# Editing a minibinder against a Chloroflexota thioesterase domain protein

The target is a thioesterase domain-containing protein from Chloroflexota, and the sequence used here may be just one domain of it.

Target sequence: MDKWPADLDPKALAQWVERHFDGTLMGLLGMQVIEVSKERAVVELPFHTGITTPSGHVHAGAMVSLADTSATFAAMAVSEPAVPLEEMPVAVSISSQIVGNVQEGTLRSESTVTHPGRTLMAVTTRITADGGKLLALVNSSHYIRPHSGIKEPT

The starting design is a 92-residue minibinder: SLVEIARVKIAQLQQQVKKLKEAEKKGASAEELEAIREALRQLVADAKQFLKQYGNIVEDEELVDATTELRHMRNHAQHAVMDSEAKARAAQ

The site on the target takes in a helical stretch carrying Q15, E18 and R19, a neighbouring loop with D22, a strand with Q32, and another loop with H48 and T49. The binder meets this largely polar surface mainly with its third helix.

Every structure and every verdict on binding below comes from computation, with no experiment behind it. Each design makes one edit to the parent, meaning the best design so far.

## The surface around target R19, D22 and G30

What does V58E do to a binder loop position where valine only grazes target R19?

Result: Predicted affinity rises, and this design becomes the parent. E58 lies against R19 and forms a salt bridge with it. Glutamate is longer than valine and negatively charged, which probably lets it turn a glancing contact into a charge pair.

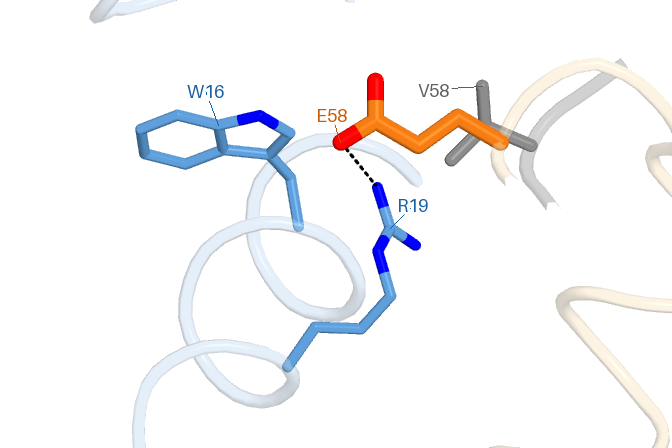
V58E beside target W16 and R19, with the old side chain in gray, the new one in orange and target residues in blue. These views use one predicted model apiece and draw its polar contacts as dashes; the text goes by what most predictions agree on, which may be fewer bonds.

Binder N75, on the third helix, rests against target G30. How does N75Y fare?

Result: The design scores far below the parent and is dropped. The model cannot place the binder with confidence, so there are no new contacts to read. Glycine has no side chain, and a residue touching it sits close to the target's backbone, perhaps too close to allow a tyrosine ring.

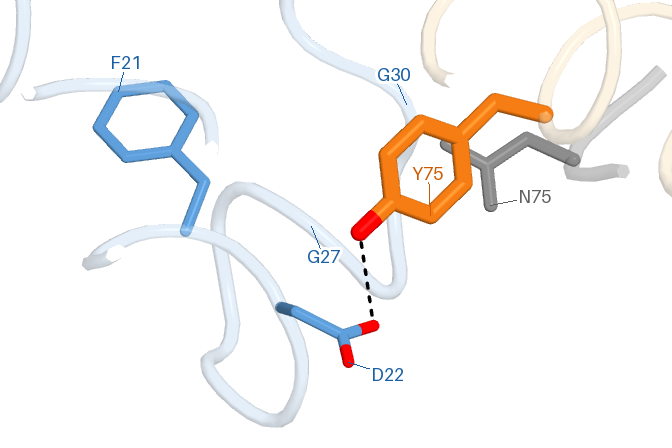
N75Y with target F21, D22, G27 and G30.

Binder R71 lies along target R19 and makes a salt bridge with D22. What happens with R71K?

Result: The modelled interaction gets much weaker, and the parent keeps R71. No reliable binding arrangement emerges. Lysine preserves the positive charge, so charge alone appears insufficient. Arginine reaches farther and ends in a flat guanidinium group, which can donate hydrogen bonds in several directions.

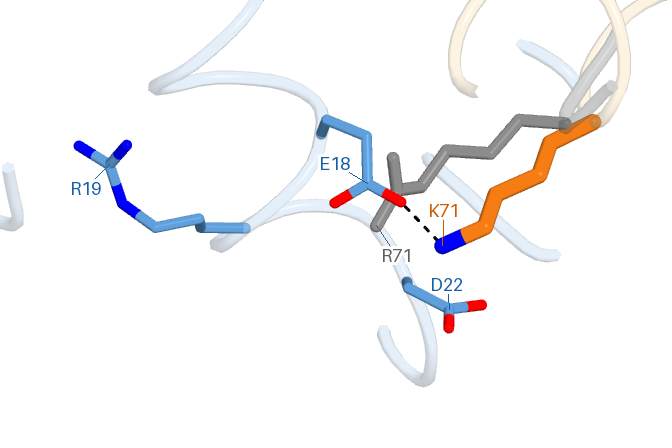
R71K with target E18, R19 and D22.

And what of R71S, which puts a small polar residue in place of the arginine touching target R19 and D22?

Result: Computed binding goes down sharply, and the edit is discarded. Again the binder's placement is uncertain. Serine is uncharged and probably too short to take over either the salt bridge or the packing.

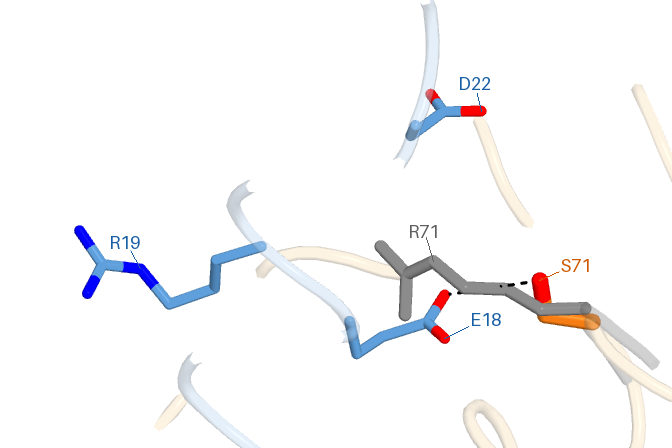
R71S with target E18, R19 and D22.

## Near target T49

Farther along the third helix, binder M82 just brushes target T49. What follows from M82L?

Result: The design scores about level with the parent, which retains M82. L82 makes no consistent contact with the target. Methionine's light touch seems to contribute little, so exchanging it for another hydrophobic residue hardly matters.

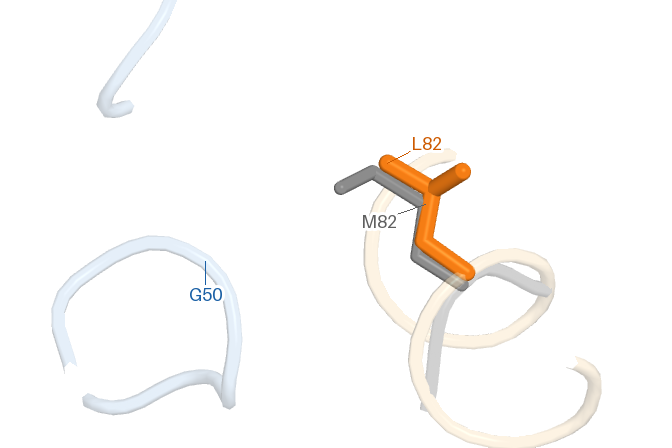
M82L near target G50.

## Along the target helix from Q15 to R19

Binder V64 sits against target Q15. How does the model respond to V64F?

Result: Predicted affinity falls, so V64 stays. F64 touches target Q15, W16 and R19, and binder H72 gains packing against E18, but binder E58 stops packing against R19. The ring may disturb the pairing of E58 with R19. Touching more of the target does not necessarily improve a design.

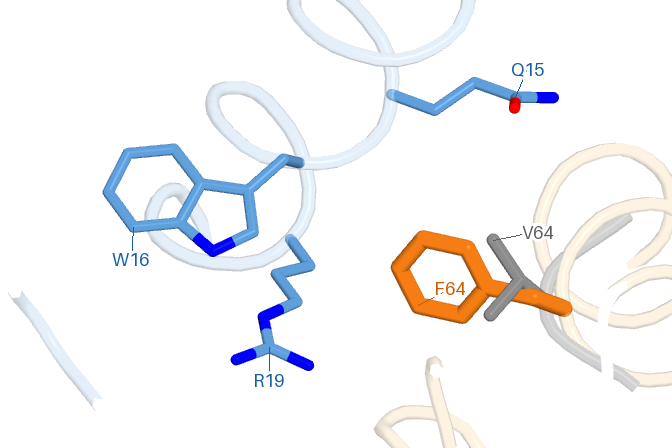
V64F with target Q15, W16 and R19.

Binder H72 hydrogen-bonds to target E18 and leans on Q32. What is the effect of H72Y?

Result: By the model, this design is far less likely to bind, and it is set aside. It yields no trustworthy complex. Tyrosine is larger than histidine and carries its hydrogen-bond donor at the far end of a rigid ring, which may be a poor fit for E18.

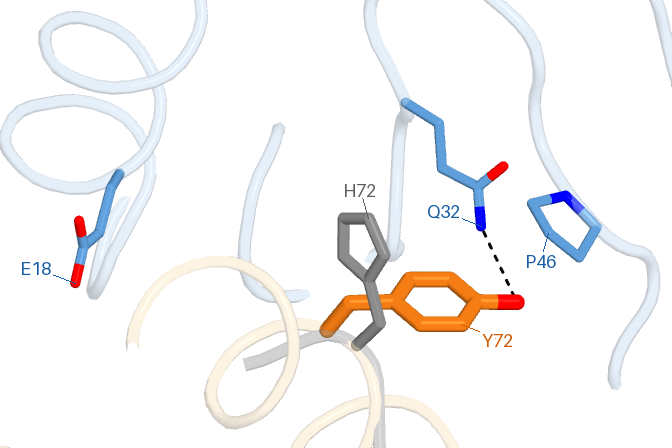
H72Y with target E18, Q32 and P46.

How does R71M perform, with a long uncharged side chain replacing the arginine that contacts target R19 and D22?

Result: It scores well below the parent, a large loss, and R71 remains. M71 only skims R19, and the salt bridge to D22 is gone. Taken with the lysine and serine designs, this suggests that the position needs arginine's combination of reach, charge and shape.

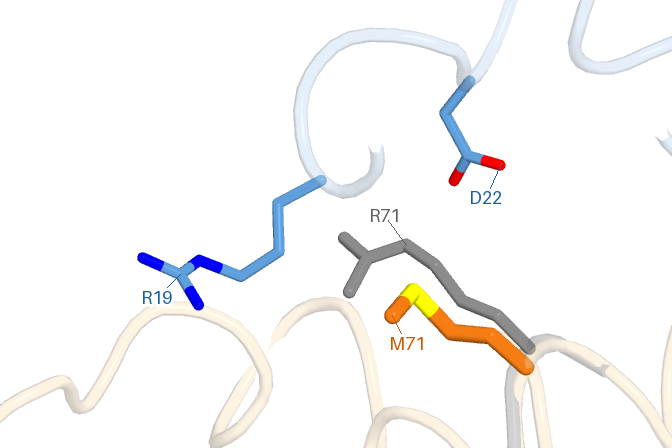
R71M with target R19 and D22.

Binder N56, a loop residue near E58, has only faint contact with target R19. What does N56F bring?

Result: Computed binding drops steeply, and the parent is unchanged. The model finds no dependable way to dock this design. So faint an original contact does not explain the loss. One possibility is that asparagine, which readily adopts unusual backbone angles, helps shape the loop.

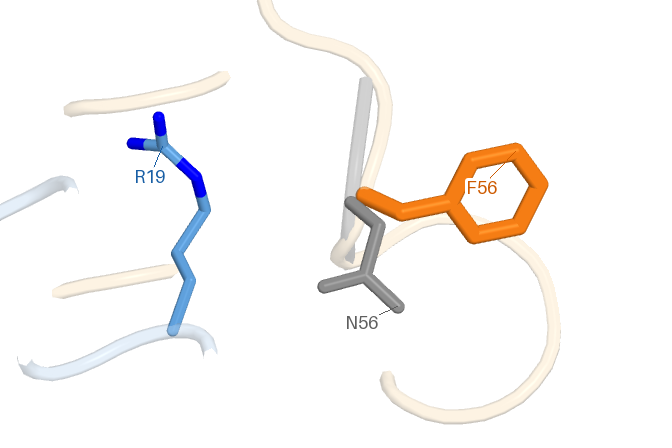
N56F, laid onto the earlier design's pose, with target R19.

Binder T68 is marginally in touch with target Q15 and E18. How does T68H compare?

Result: The modelled interaction gets weaker, and T68 is kept. H68 settles against Q15, while binder V64, one helical turn away, loses its contact with that residue. The larger side chain seems to displace an existing contact instead of adding to it.

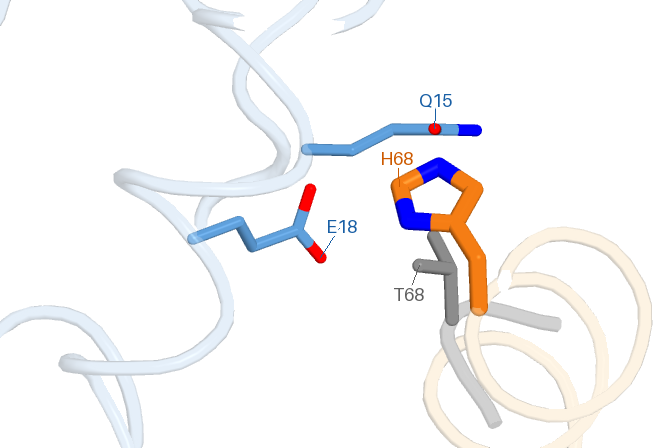
T68H with target Q15 and E18.

## The patch between target L28 and H48

In the parent, binder H79 hydrogen-bonds to the backbone of target L28 and rests on H48. What comes of H79Y?

Result: Predicted affinity is essentially unchanged, and the edit is not adopted. Y79 hydrogen-bonds to the backbone of L28 and G30, and lies against G30 and H48. The larger ring appears to fit, but its added contacts bring no net gain, perhaps because burying a hydroxyl costs about as much as its bonds return.

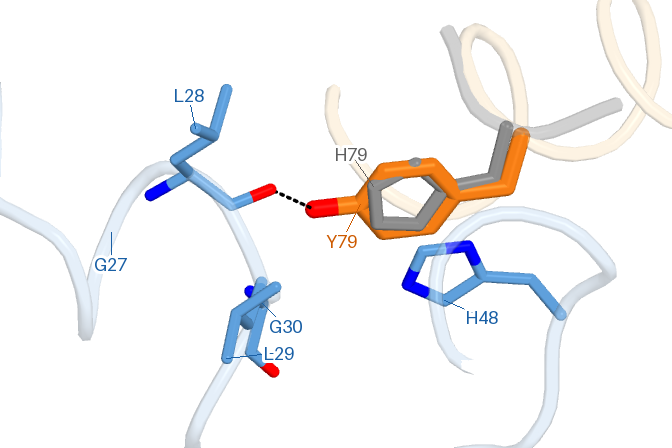
H79Y with target G27, L28, L29, G30 and H48.

What about H79F, replacing that same histidine against the target's L28 backbone and H48?

Result: This design scores above the parent and takes its place, carrying V58E+H79F. F79 gives up the hydrogen bond and nestles against target L29, G30 and H48. Since histidine and tyrosine both bond to the backbone yet do less well, the patch seems to favor a nonpolar ring, which has no polar group to strip of water.

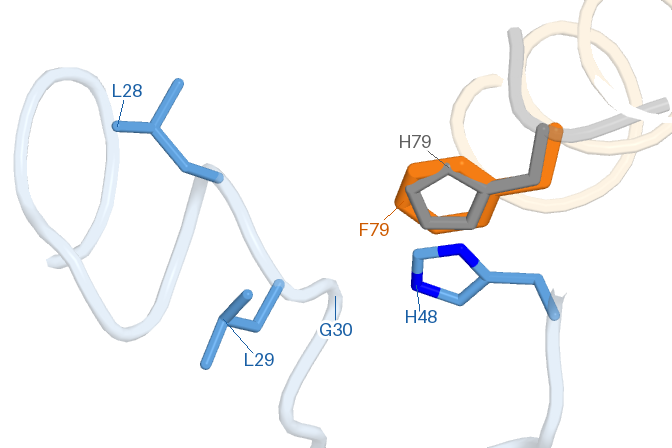
H79F with target L28, L29, G30 and H48.

## Between target E18 and the Q32 strand

Binder H72 still hydrogen-bonds to target E18 and touches Q32. Where does H72F lead?

Result: Predicted affinity falls a long way, and the edit is rejected. The model settles on no convincing placement. Phenylalanine cannot hydrogen-bond to E18, and because tyrosine also does badly, a bulky six-membered ring probably suits this polar spot poorly.

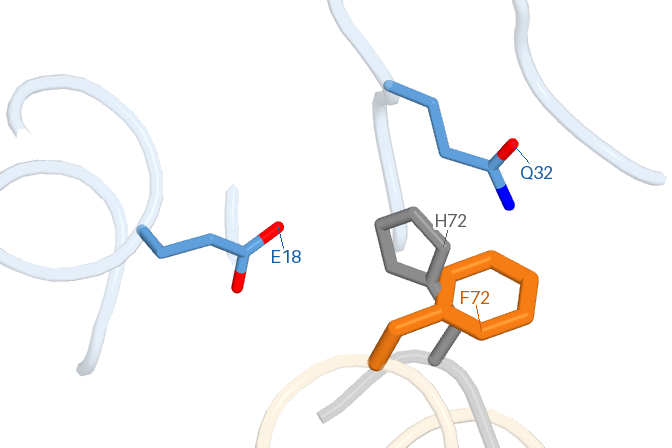
H72F with target E18 and Q32.

How does H72R change matters at this histidine between target E18 and Q32?

Result: Computed binding goes up, and the parent now carries V58E+H72R+H79F. R72 forms a salt bridge with E18, keeps the packing on Q32 and hydrogen-bonds to the backbone of target V33. Arginine is large too, so size alone is unlikely to be the trouble with the rings. Its flexible chain and positive tip apparently let it serve both the acid and the strand.

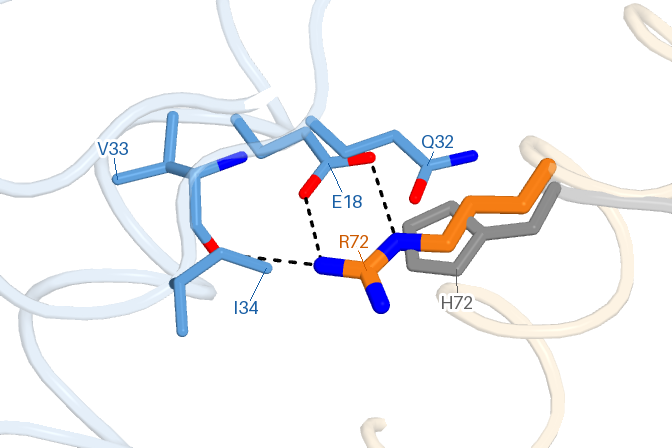
H72R with target E18, Q32, V33 and I34.

## Target D22 and the binder's C-terminal end

Binder R74 forms a salt bridge with target D22, as R71 does. What happens with R74L?

Result: The design is less likely to bind, by the model, so R74 stays. L74 has no lasting contact with the target, and the lost charge pair is the likely cause. The penalty is smaller than for the edits to R71, suggesting that R74 plays a supporting role.

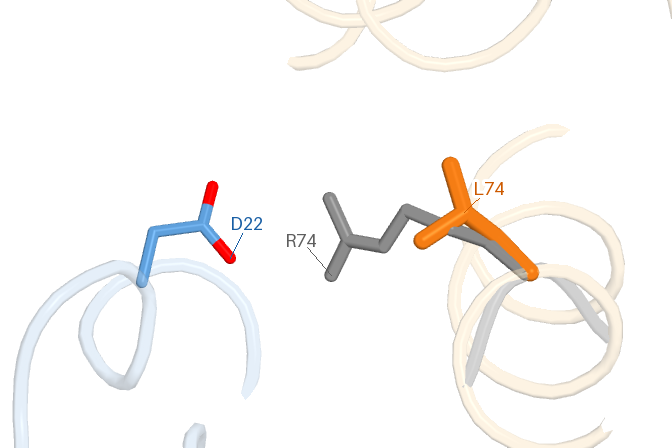
R74L with target D22.

Binder A90, near the end of the chain, has no regular contact with the target. What does A90R do?

Result: The modelled interaction stays about the same, and A90 is retained. R90 does not engage the target either. An added positive charge seems to offer little without a partner in reach.

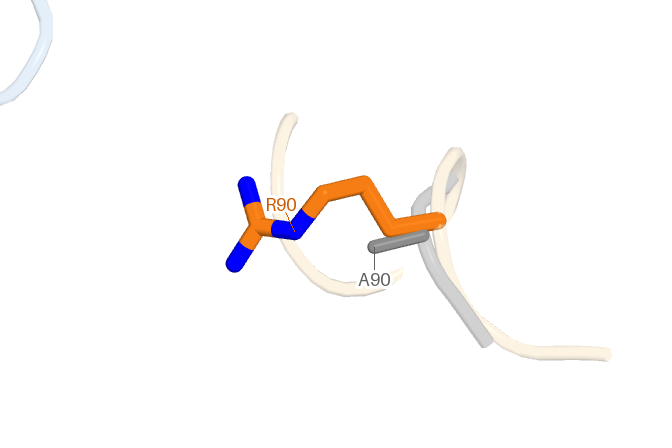
A90R, with no target residue close enough to be drawn.

## The whole interface

The best design overall is V58E+H72R+H79F. It scores far above the starting design, and its interface is predicted with confidence.

Final sequence: SLVEIARVKIAQLQQQVKKLKEAEKKGASAEELEAIREALRQLVADAKQFLKQYGNIEEDEELVDATTELRRMRNHAQFAVMDSEAKARAAQ

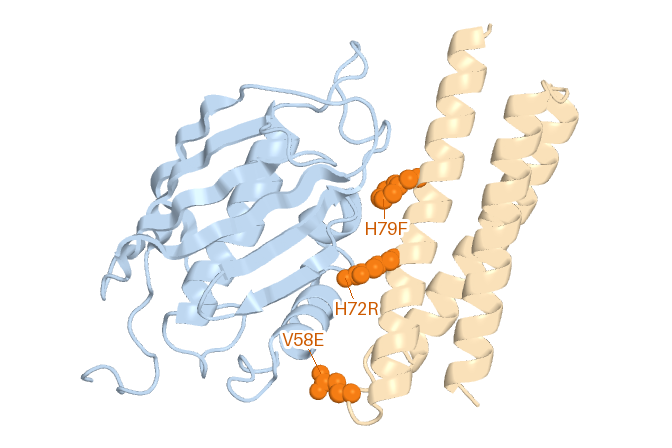
The final complex, with the target in pale blue, the binder in pale orange and the side chains that differ from the start as orange spheres.

## What this target wants from a binder

The predictions favor a helix that matches the target's charges, with arginine facing its acidic residues. Binder R71 pairs with target D22 and lies along R19, and none of the replacements tried, even lysine, substitutes for it. Binder R74 supports it at D22, while R72 links target E18 to Q32 and the backbone of V33. From the binder's loop, the negatively charged E58 complements target R19.

At binder position 79, the model prefers a nonpolar aromatic ring against target L29, G30 and H48. Compact V64 suits target Q15. In the final model, binder D65 also bonds to target K11 and Q15, and binder D83 rests on H48 and hydrogen-bonds to T49, though no edit tests either aspartate.

The predictions argue against removing the arginines at target D22, and against the bulky rings tried at binder positions 56, 64, 68, 72 and 75. The edits at positions 82 and 90, which have little or no contact, make no real difference. The computed gains come from side chains that complement a nearby partner while leaving neighbouring contacts in place.